Side-chain swaps in a nanobody against an antibiotic biosynthesis monooxygenase

The target, an antibiotic biosynthesis monooxygenase from Actinomycetota: MDPLYLVAVIKPKAEGAATVREFLDSMIAATRDEDGCEMYDLVVGDDDPSTWLMIEKWSSREHWDAHMVTPHVAKGNEALAGLLREPTELRFYSAK

The starting nanobody: EVQLVESGGGLVQAGGSLRLSCVASGIISSSGPMAWYRQPPGNERDWVATIFRRRTSYADSVKGRFTVSRDNAKNTLYLQMNSLEPEDTATYYCWDNWNQIWGQGTLVTVSS

Predicted complex (target, then binder):
């Protein structure tokens, strides 16, 4: 199985950032317990602190597909509704 | 422009069944997660079910009674609801994760 790397680009509205952060903290804890989650780190852009990235590595595409149907991802969809400046963007990568 | 339109809601007696549909009026993300949520009267929106590729998942309160499916040729997401109970009364919404859009909702009322 080939590992999957991806970056989720998260752009909270200024007035929603604290709420988004609290929810992401709980989602990080749940996600790191999932089978195949090798990396799940929230980072901030030094040049643009209003943009956050979730840096992710999964043992395989199948593991990430399973992650996407978990209850904690689903709760995030509702909890973050209306709190983002833009839809969360997913960028997929492969190891070189 | 992409819109999601739910239909199939209505009044049904407890123990009955309904099938909800969610039709996209533009290009949908057939490769992305889609989900059903519901909002009971006076309450917050709760997750019901998610489908992504061949995987499905369900909230504990609906497992064994509800089935989510989709027909990519028709750009349609379905929710088959069986053994309905009064606590299933809610407005049901579909959600397209990659486009980050909600449908307008369809009301389901389950009478005892």
């Amino acid at each position: 199985m080939d590992p999957l790397y991806l970056v989720a680009v998260i752009k909270p509205k200024a007035e929603g950032a604290a709420t988004v952060r609290e929810f992401l903290d709980s989602m990080i804890a749940a996600t790191r317990d999932e089978d195949g989650c090798e990396m799940y780190d929230l980072v901030v852009g030094d040049d643009d602190p209003s943009t956050w990235l979730m840096i992710e590595k999964w043992s395989s595409r199948e593991h990430w597909d399973a992650h996407m149907v978990t209850p904690h991802v689903a709760k995030g969809n509702e909890a973050l509704a209306g709190l983002l400046r833009e839809p969360t963007e997913l960028r997929f990568y492969s190891a070189k | 422009e992409v819109q999601l339109v739910e239909s199939g809601g209505g009044l049904v007696q407890a123990g009955g069944s309904l099938r909800l549909s969610c039709v996209a009026s533009g290009i949908i993300s057939s490769s992305g997660p889609m989900a059903w949520y519901r909002q009971p009267p006076g309450n917050e929106r709760d997750w019901v079910a998610t489908i992504f590729r061949r995987r499905t998942s369900y909230a504990d309160s609906v497992k064994g009674r509800f089935t989510v499916s989709r027909d990519n040729a028709k750009n349609t997401l379905y929710l088959q609801m069986n053994s309905l109970e009064p606590e299933d009364t809610a407005t049901y919404y579909c959600w397209d994760n990659w486009n980050q859009i909600w449908g307008q909702g369809t009301l389901v009322t389950v009478s005892s």

The site is largely helical. It combines charged target residues (R61, E62, D65, E78) and polar N77 with a nonpolar surface formed by W64, A66, M68, V69, P71 and A74. Loops add T70, P87 and T88, while L90 and F92 lie in strand structure. Numbering is sequential along each chain, with no antibody scheme applied.

Every structure and every gain, loss or tie described here is computed rather than measured. Each candidate is made from and compared with the working design, the best so far, and its swaps carry forward only if it does better.

Is F52→L/R54→S affinity-enhancing, affinity-reducing or affinity-neutral?

Result: Predicted to be about neutral, so the starting design stays. In CDR2, the smaller leucine keeps the phenylalanine's contacts with target D65 and M68 but misses W64, and binder W98 loses target L90. Position 54 has no lasting partner either way. An aromatic ring at 52 appears dispensable.

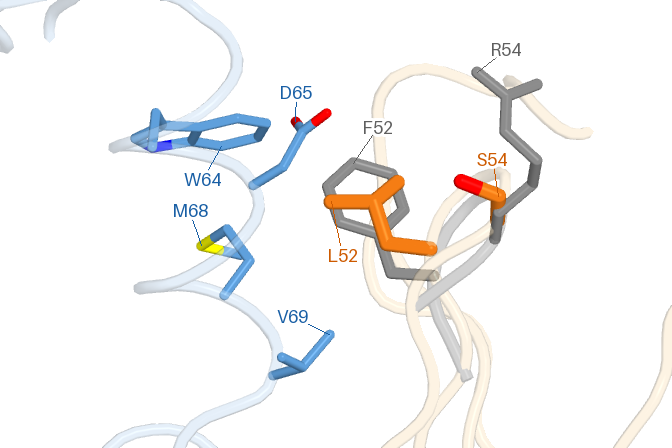
F52→L/R54→S near target W64, D65, M68 and V69, with old side chains gray, new ones orange and target residues blue. Each close-up shows one of several predicted models, with close polar atoms joined by dashes; only those that persist from model to model count as bonds in the text.

Does T50→I/R53→G compromise recognition of the target?

Result: Yes, predicted recognition is severely compromised, and no reliable complex emerges. Binder T50 rests on target V69, and binder R53 forms a salt bridge with target D65. Isoleucine adds bulk and glycine removes the charge, so either CDR2 swap could be responsible.

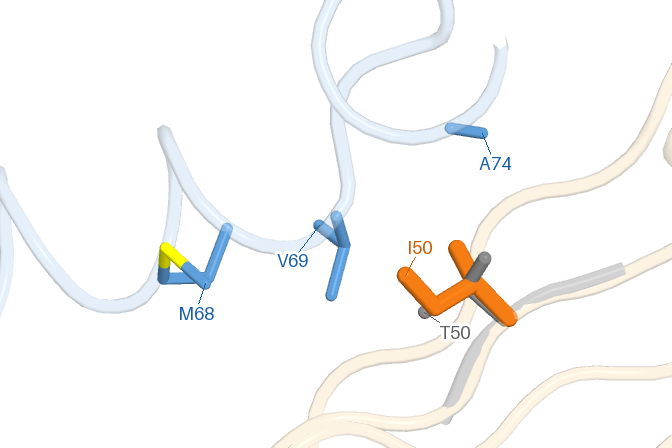
T50→I overlaid on the earlier design's pose, with target M68, V69 and A74.

What happens to binding in the R53→Y/S57→G candidate?

Result: It is predicted to go down. Tyrosine lies against target D65 but cannot replace the salt bridge, while glycine gives up the serine's hydrogen bond to the backbone of target V69. Binder R55 also loses its salt bridge to target E62. Weaker pairing with this acidic patch is a plausible cause.

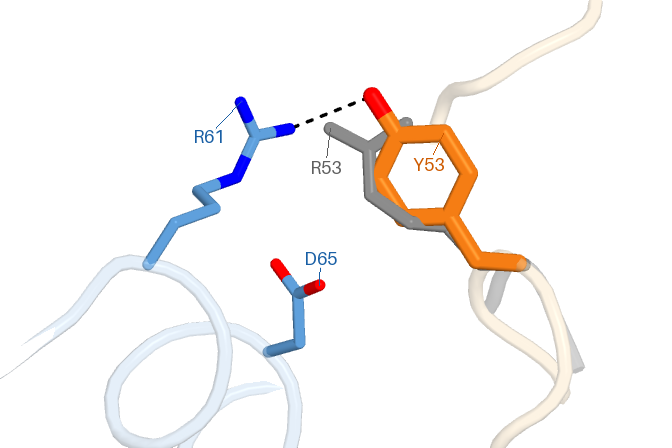
R53→Y beside target R61 and D65.

Would R55→W/T56→I tighten or loosen the grip on the target?

Result: Tighten it, by prediction, and this becomes the working design. Tryptophan covers target D65, A66 and V69 as arginine does, with a hydrogen bond to E62 replacing the salt bridge. Its broad ring may suit the helix face. Neighbouring binder position 56 makes no stable target contact before or after, but could contribute indirectly.

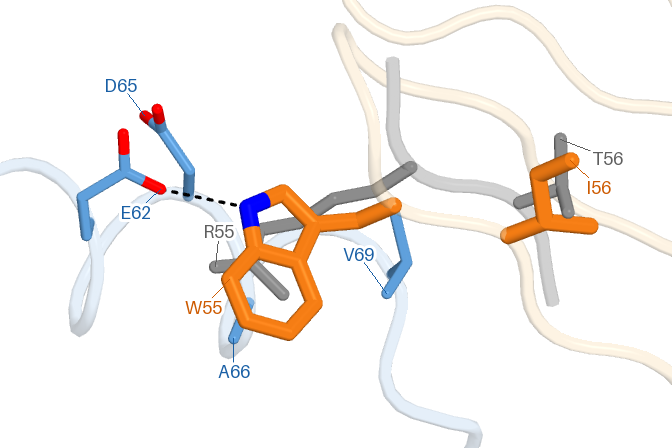
R55→W/T56→I with target E62, D65, A66 and V69.

Does P33→L/S57→T count as enhancing, reducing or neutral for affinity?

Result: Strongly affinity-reducing in the prediction, with no dependable binding orientation. In the working design, CDR1 P33 meets target M68 and CDR2 S57 hydrogen-bonds to target V69. Both replacements are larger and may crowd the helix, and losing proline may also relax CDR1.

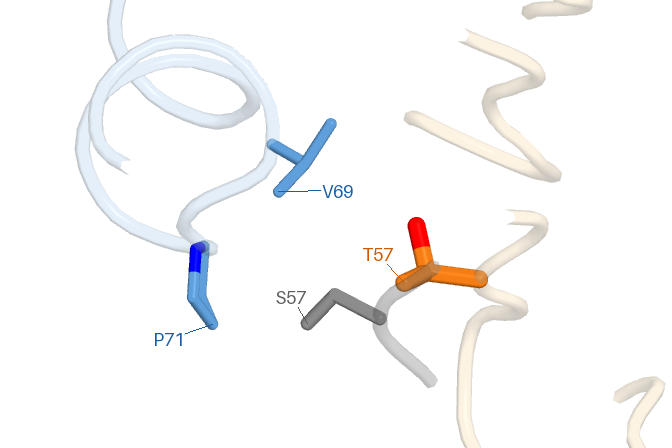
S57→T beside target V69 and P71.

Is recognition of the target compromised by R53→G/W95→L?

Result: Yes, modelled recognition is far poorer. Glycine loses the salt bridge to target D65, and leucine in CDR3 only grazes target N77, where tryptophan sits snugly. Polar links from binder Y37, R45 and W55 to target N77, E78 and E62, respectively, also disappear, suggesting that the smaller side chains unsettle the wider interface.

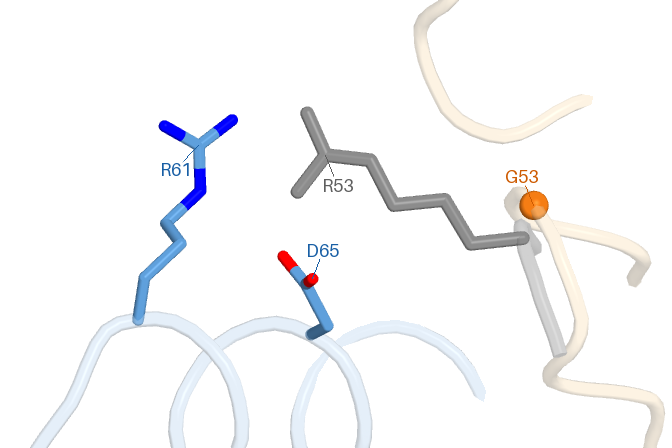
R53→G beside target R61 and D65.

How does binding respond to I51→L/F52→I/R54→K?

Result: It is expected to fall sharply, and the nanobody cannot be placed with confidence. In the working design, I51 skims target V69, F52 lies against target W64, D65 and M68, and R54 now pairs with target E62. The swaps preserve hydrophobicity and charge, so shape may be the problem, perhaps isoleucine's branching near the backbone.

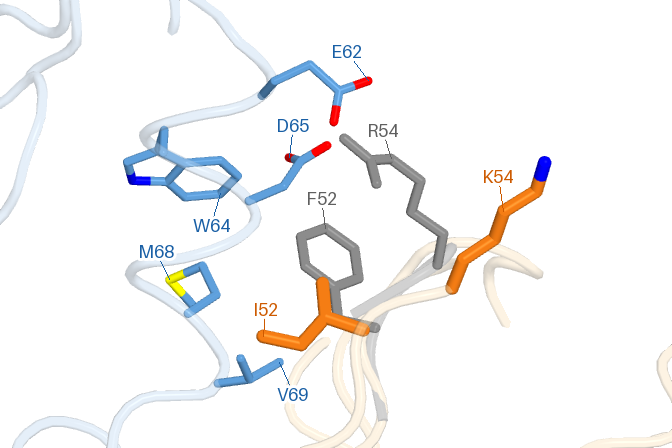
F52→I/R54→K overlaid on the earlier pose, with target E62, W64, D65, M68 and V69.

Would F52→Y/R53→G/S57→Y make the grip tighter or looser?

Result: Much looser, as predicted, with no trustworthy arrangement to inspect. The candidate adds a hydroxyl near target W64 and M68, removes the charged partner of D65 and puts a large ring by V69. Any of these could disrupt the fit of CDR2.

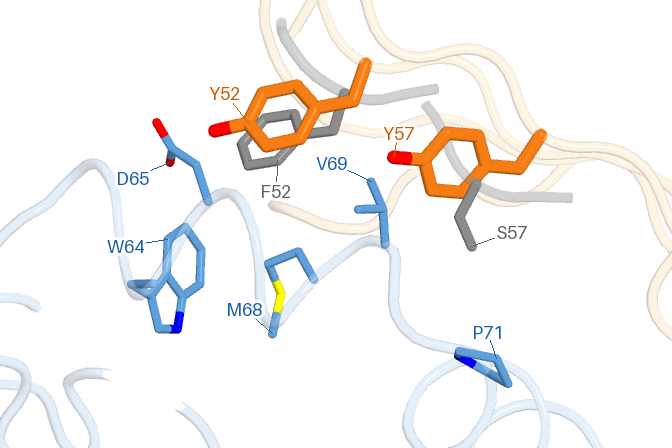
F52→Y/S57→Y with target W64, D65, M68, V69 and P71.

Which describes F52→K/R54→N: affinity-enhancing, affinity-reducing or affinity-neutral?

Result: Affinity-reducing, by a large computed margin, and the bound geometry is uncertain. Lysine would bring a charge against nonpolar target W64 and M68, while asparagine cannot keep the salt bridge to target E62. Both are plausible costs.

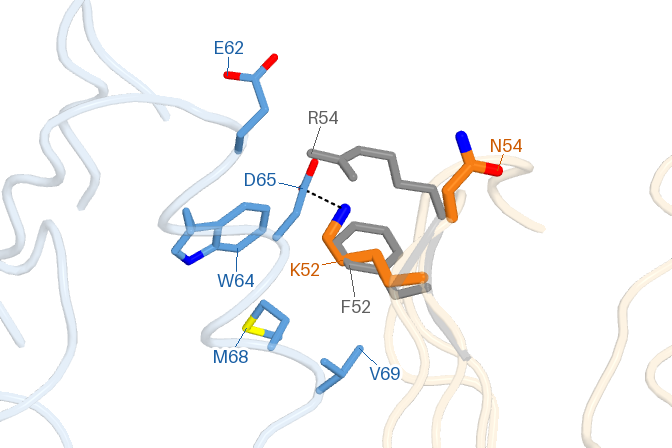
F52→K/R54→N with target E62, W64, D65, M68 and V69.

Does S57→G/N97→D compromise recognition of the target?

Result: No, predicted recognition improves, and both swaps join the working design. Glycine gives up the hydrogen bond to target V69, and CDR3 position 97 only brushes target M68 and N77 either way. Binder W55 settles against target E62, but binder Y37 loses packing with target A74, as does binder W98 with target W64 and L90. These contacts do not explain the gain.

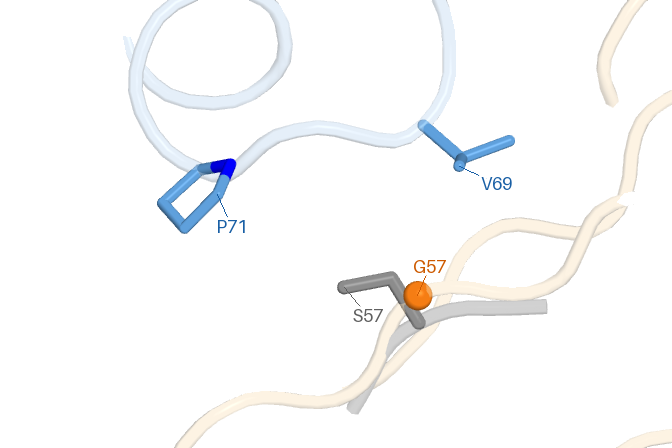
S57→G beside target V69 and P71.

What happens to binding with T50→D/W95→Q?

Result: It is predicted to drop steeply, leaving no convincing complex. Aspartate would set a negative charge against hydrophobic target V69, and glutamine removes the broad ring that meets target N77. Both positions may be poorly suited to such polar replacements.

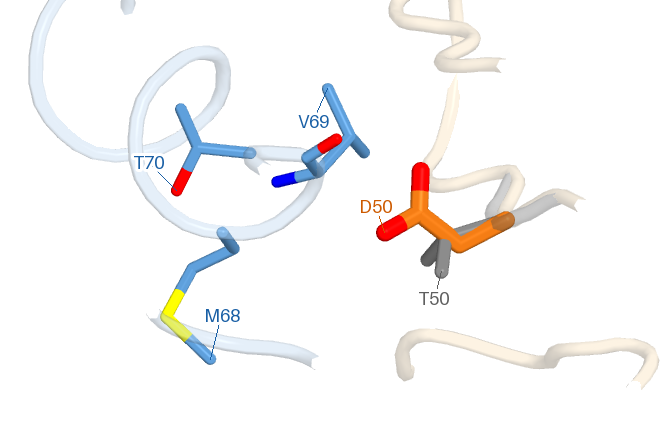
T50→D overlaid on the earlier pose, with target M68, V69 and T70.

Would F52→W/Q100→N tighten or loosen the hold on the target?

Result: Loosen it greatly, according to the prediction, and the placement is unreliable. Tryptophan may be too large for the space by target W64 and M68, while the shorter asparagine in CDR3 may fall short of target P87, which glutamine reaches.

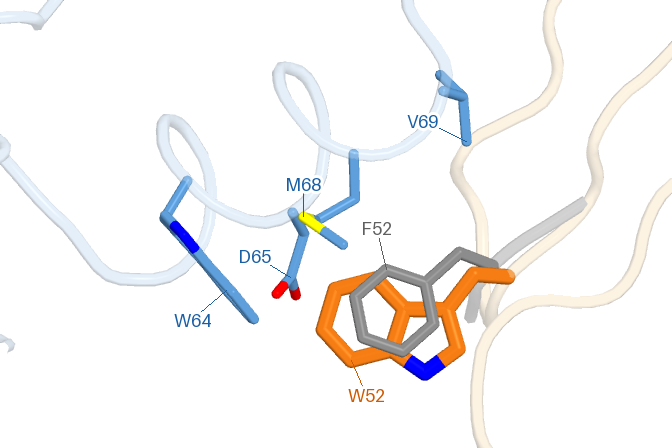
F52→W overlaid on the earlier pose, with target W64, D65, M68 and V69.

Is I51→V/F52→W/D97→E enhancing, reducing or neutral for affinity?

Result: Strongly reducing for computed affinity, again without a credible bound structure. Binder I51 and D97 touch the target only lightly, whereas F52 fits against target W64, D65 and M68. A second setback with tryptophan strengthens the case for a size limit, although neither candidate isolates it.

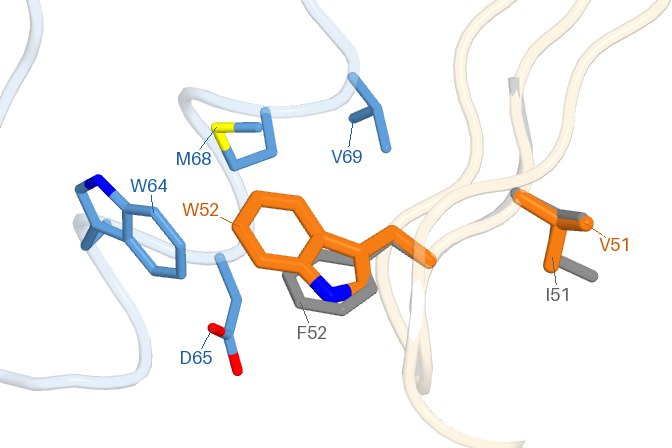
I51→V/F52→W overlaid on the earlier pose, with target W64, D65, M68 and V69.

Does W55→R/D97→N impair recognition?

Result: No, predicted recognition is essentially unaffected, and the working design stays. Arginine keeps target D65, A66 and V69 but loses E62, and position 97 remains peripheral. Binder W98 regains target L90 as binder P33 loses target M68. Since both swaps restore starting residues, the earlier gains may owe something to I56 and G57, or these reversions may offset each other.

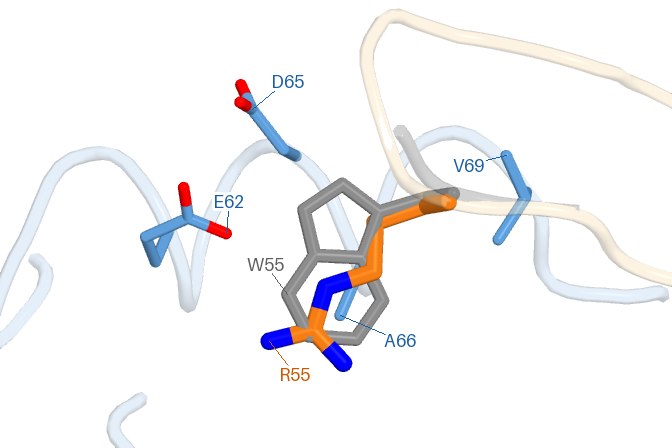
W55→R with target E62, D65, A66 and V69.

What becomes of binding in the T50→P/I51→G candidate?

Result: It is expected to go down a long way, with no well-defined complex. Both original residues lie by target V69, T50 the more closely. Proline removes a backbone hydrogen-bond donor and glycine removes a hydrophobic side chain, so the start of CDR2 may lose its shape.

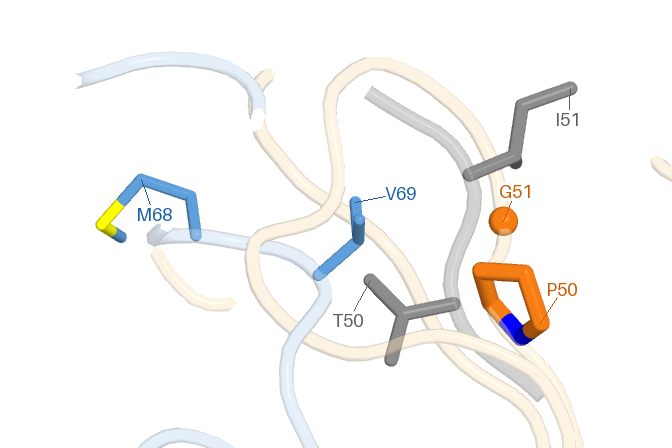
T50→P/I51→G overlaid on the earlier pose, with target M68 and V69.

Would G57→Y/D97→Y/Q100→G tighten or loosen the grip?

Result: Loosen it considerably, as modelled. The tyrosines add contacts, Y57 with target V69, T70 and P71, and Y97 with target M68 and N77. However, glycine lets go of target P87, binder Y37 loses its hydrogen bond to target N77, and binder R45 loses its salt bridge to target E78. The added bulk seems a poor trade for those interactions.

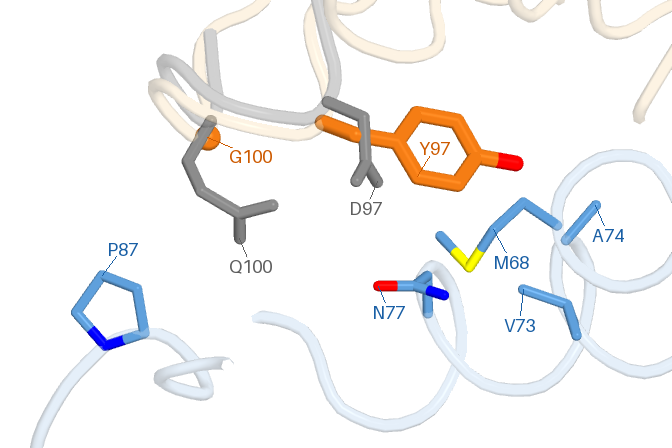
D97→Y/Q100→G with target M68, V73, A74, N77 and P87.

Is G32→Y/F52→L/W55→A affinity-enhancing, affinity-reducing or affinity-neutral?

Result: Predicted to be affinity-enhancing, and all three swaps enter the working design. In CDR1, tyrosine reaches target L90 and F92, where glycine has no lasting contact. Leucine keeps target W64, D65 and M68, while alanine keeps D65 and V69 but releases E62 and A66.

Elsewhere, binder Q100 gains a hydrogen bond to the backbone of target T88, and binder Y37 again packs against target A74. Binder R53 shifts its packing from target D65 to R61 while keeping its salt bridge. Covering the hydrophobic strand residues is an appealing explanation, but no swap is tested alone.

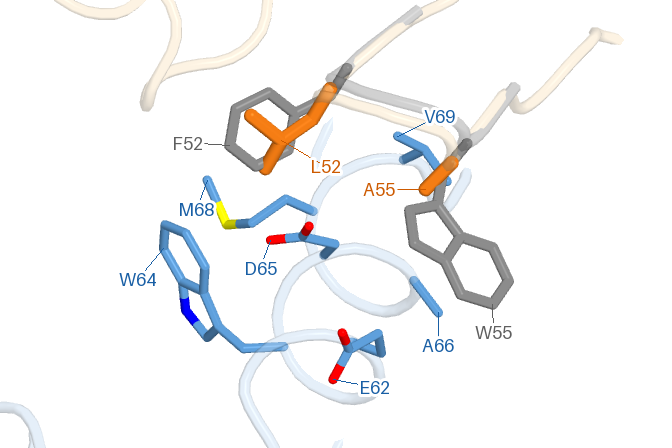
F52→L/W55→A with target E62, W64, D65, A66, M68 and V69.

Does A55→I/G57→I/W95→P compromise recognition of the target?

Result: Yes, predicted recognition suffers badly. I55 meets target D65 and A66, and I57 meets target V69, but proline loses target N77 and the nanobody shifts. Despite some new contacts, binder P33 leaves target M68, and binder Y37 loses its packing and hydrogen bond with target A74. Extra bulk in CDR2 and the missing CDR3 ring may together unseat the binder.

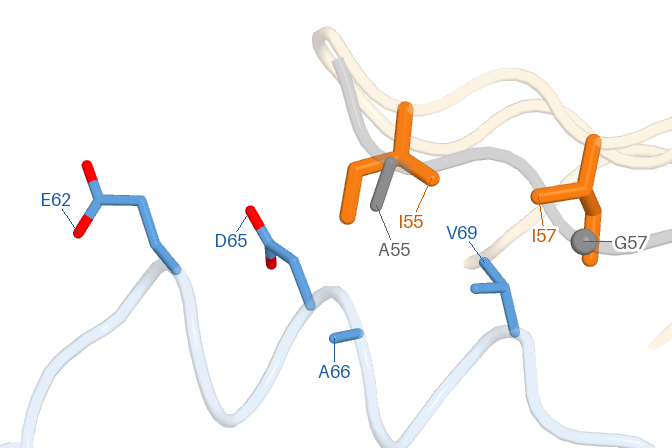
A55→I/G57→I with target E62, D65, A66 and V69.

What happens to binding with Y32→L/R53→T/D97→A?

Result: It is predicted to go down. Leucine contacts target W64 instead of L90 and F92, threonine offers target D65 a hydrogen bond in place of a salt bridge, and alanine loses the light touch on target M68 and N77. Binder S31 gains a backbone hydrogen bond to target R61, while binder W102 leaves target E78. The uncovered strand and lost charge pair are both plausible causes.

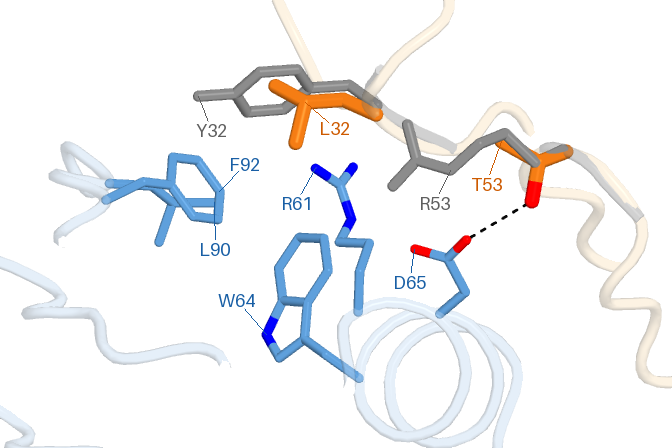
Y32→L/R53→T with target R61, W64, D65, L90 and F92.

The best design overall is the one produced by G32→Y/F52→L/W55→A: EVQLVESGGGLVQAGGSLRLSCVASGIISSSYPMAWYRQPPGNERDWVATILRRAIGYADSVKGRFTVSRDNAKNTLYLQMNSLEPEDTATYYCWDDWNQIWGQGTLVTVSS

It differs from the start by G32→Y/F52→L/R55→A/T56→I/S57→G/N97→D. It is predicted to be far better than the starting nanobody, and its interface is modelled with confidence.

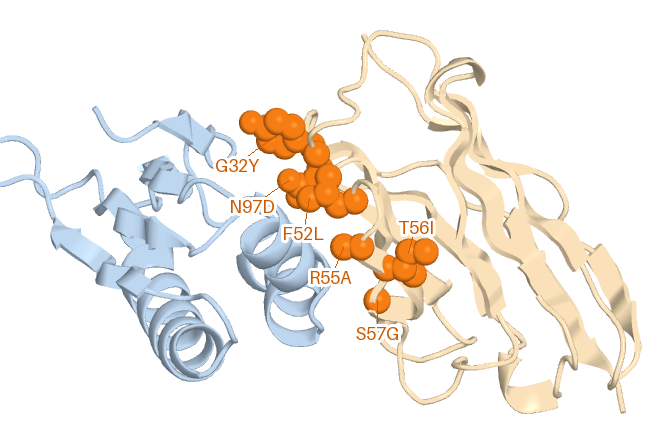
The whole final complex, with the target pale blue, the binder pale orange and side chains that differ from the start as orange spheres.

Against this target, the predictions favor a binder that covers the helical face and reaches the strand, although the paired and triple swaps make each preference an inference. In CDR1, that means tyrosine at 32 for target L90 and F92, and proline at 33 for target M68. In CDR2, it means a small, uncharged threonine at 50 for target V69, leucine or phenylalanine at 52 for target W64 and M68, and arginine at 53 for target D65, despite the like charge of target R61 nearby. Position 55 accepts arginine, tryptophan or alanine, while 57 fares best as glycine or serine.

The predictions also favor keeping binder W95 against target N77 and binder Q100 by target P87 and T88. The framework contributes too: Y37 hydrogen-bonds to target A74 and N77, R45 pairs with target E78, and W47 covers target P71 and A74. They disfavor candidates that remove R53 or W95, put charge at 50 or 52, enlarge the ring at 52, or add bulk at 57, even when that bulk brings new contacts.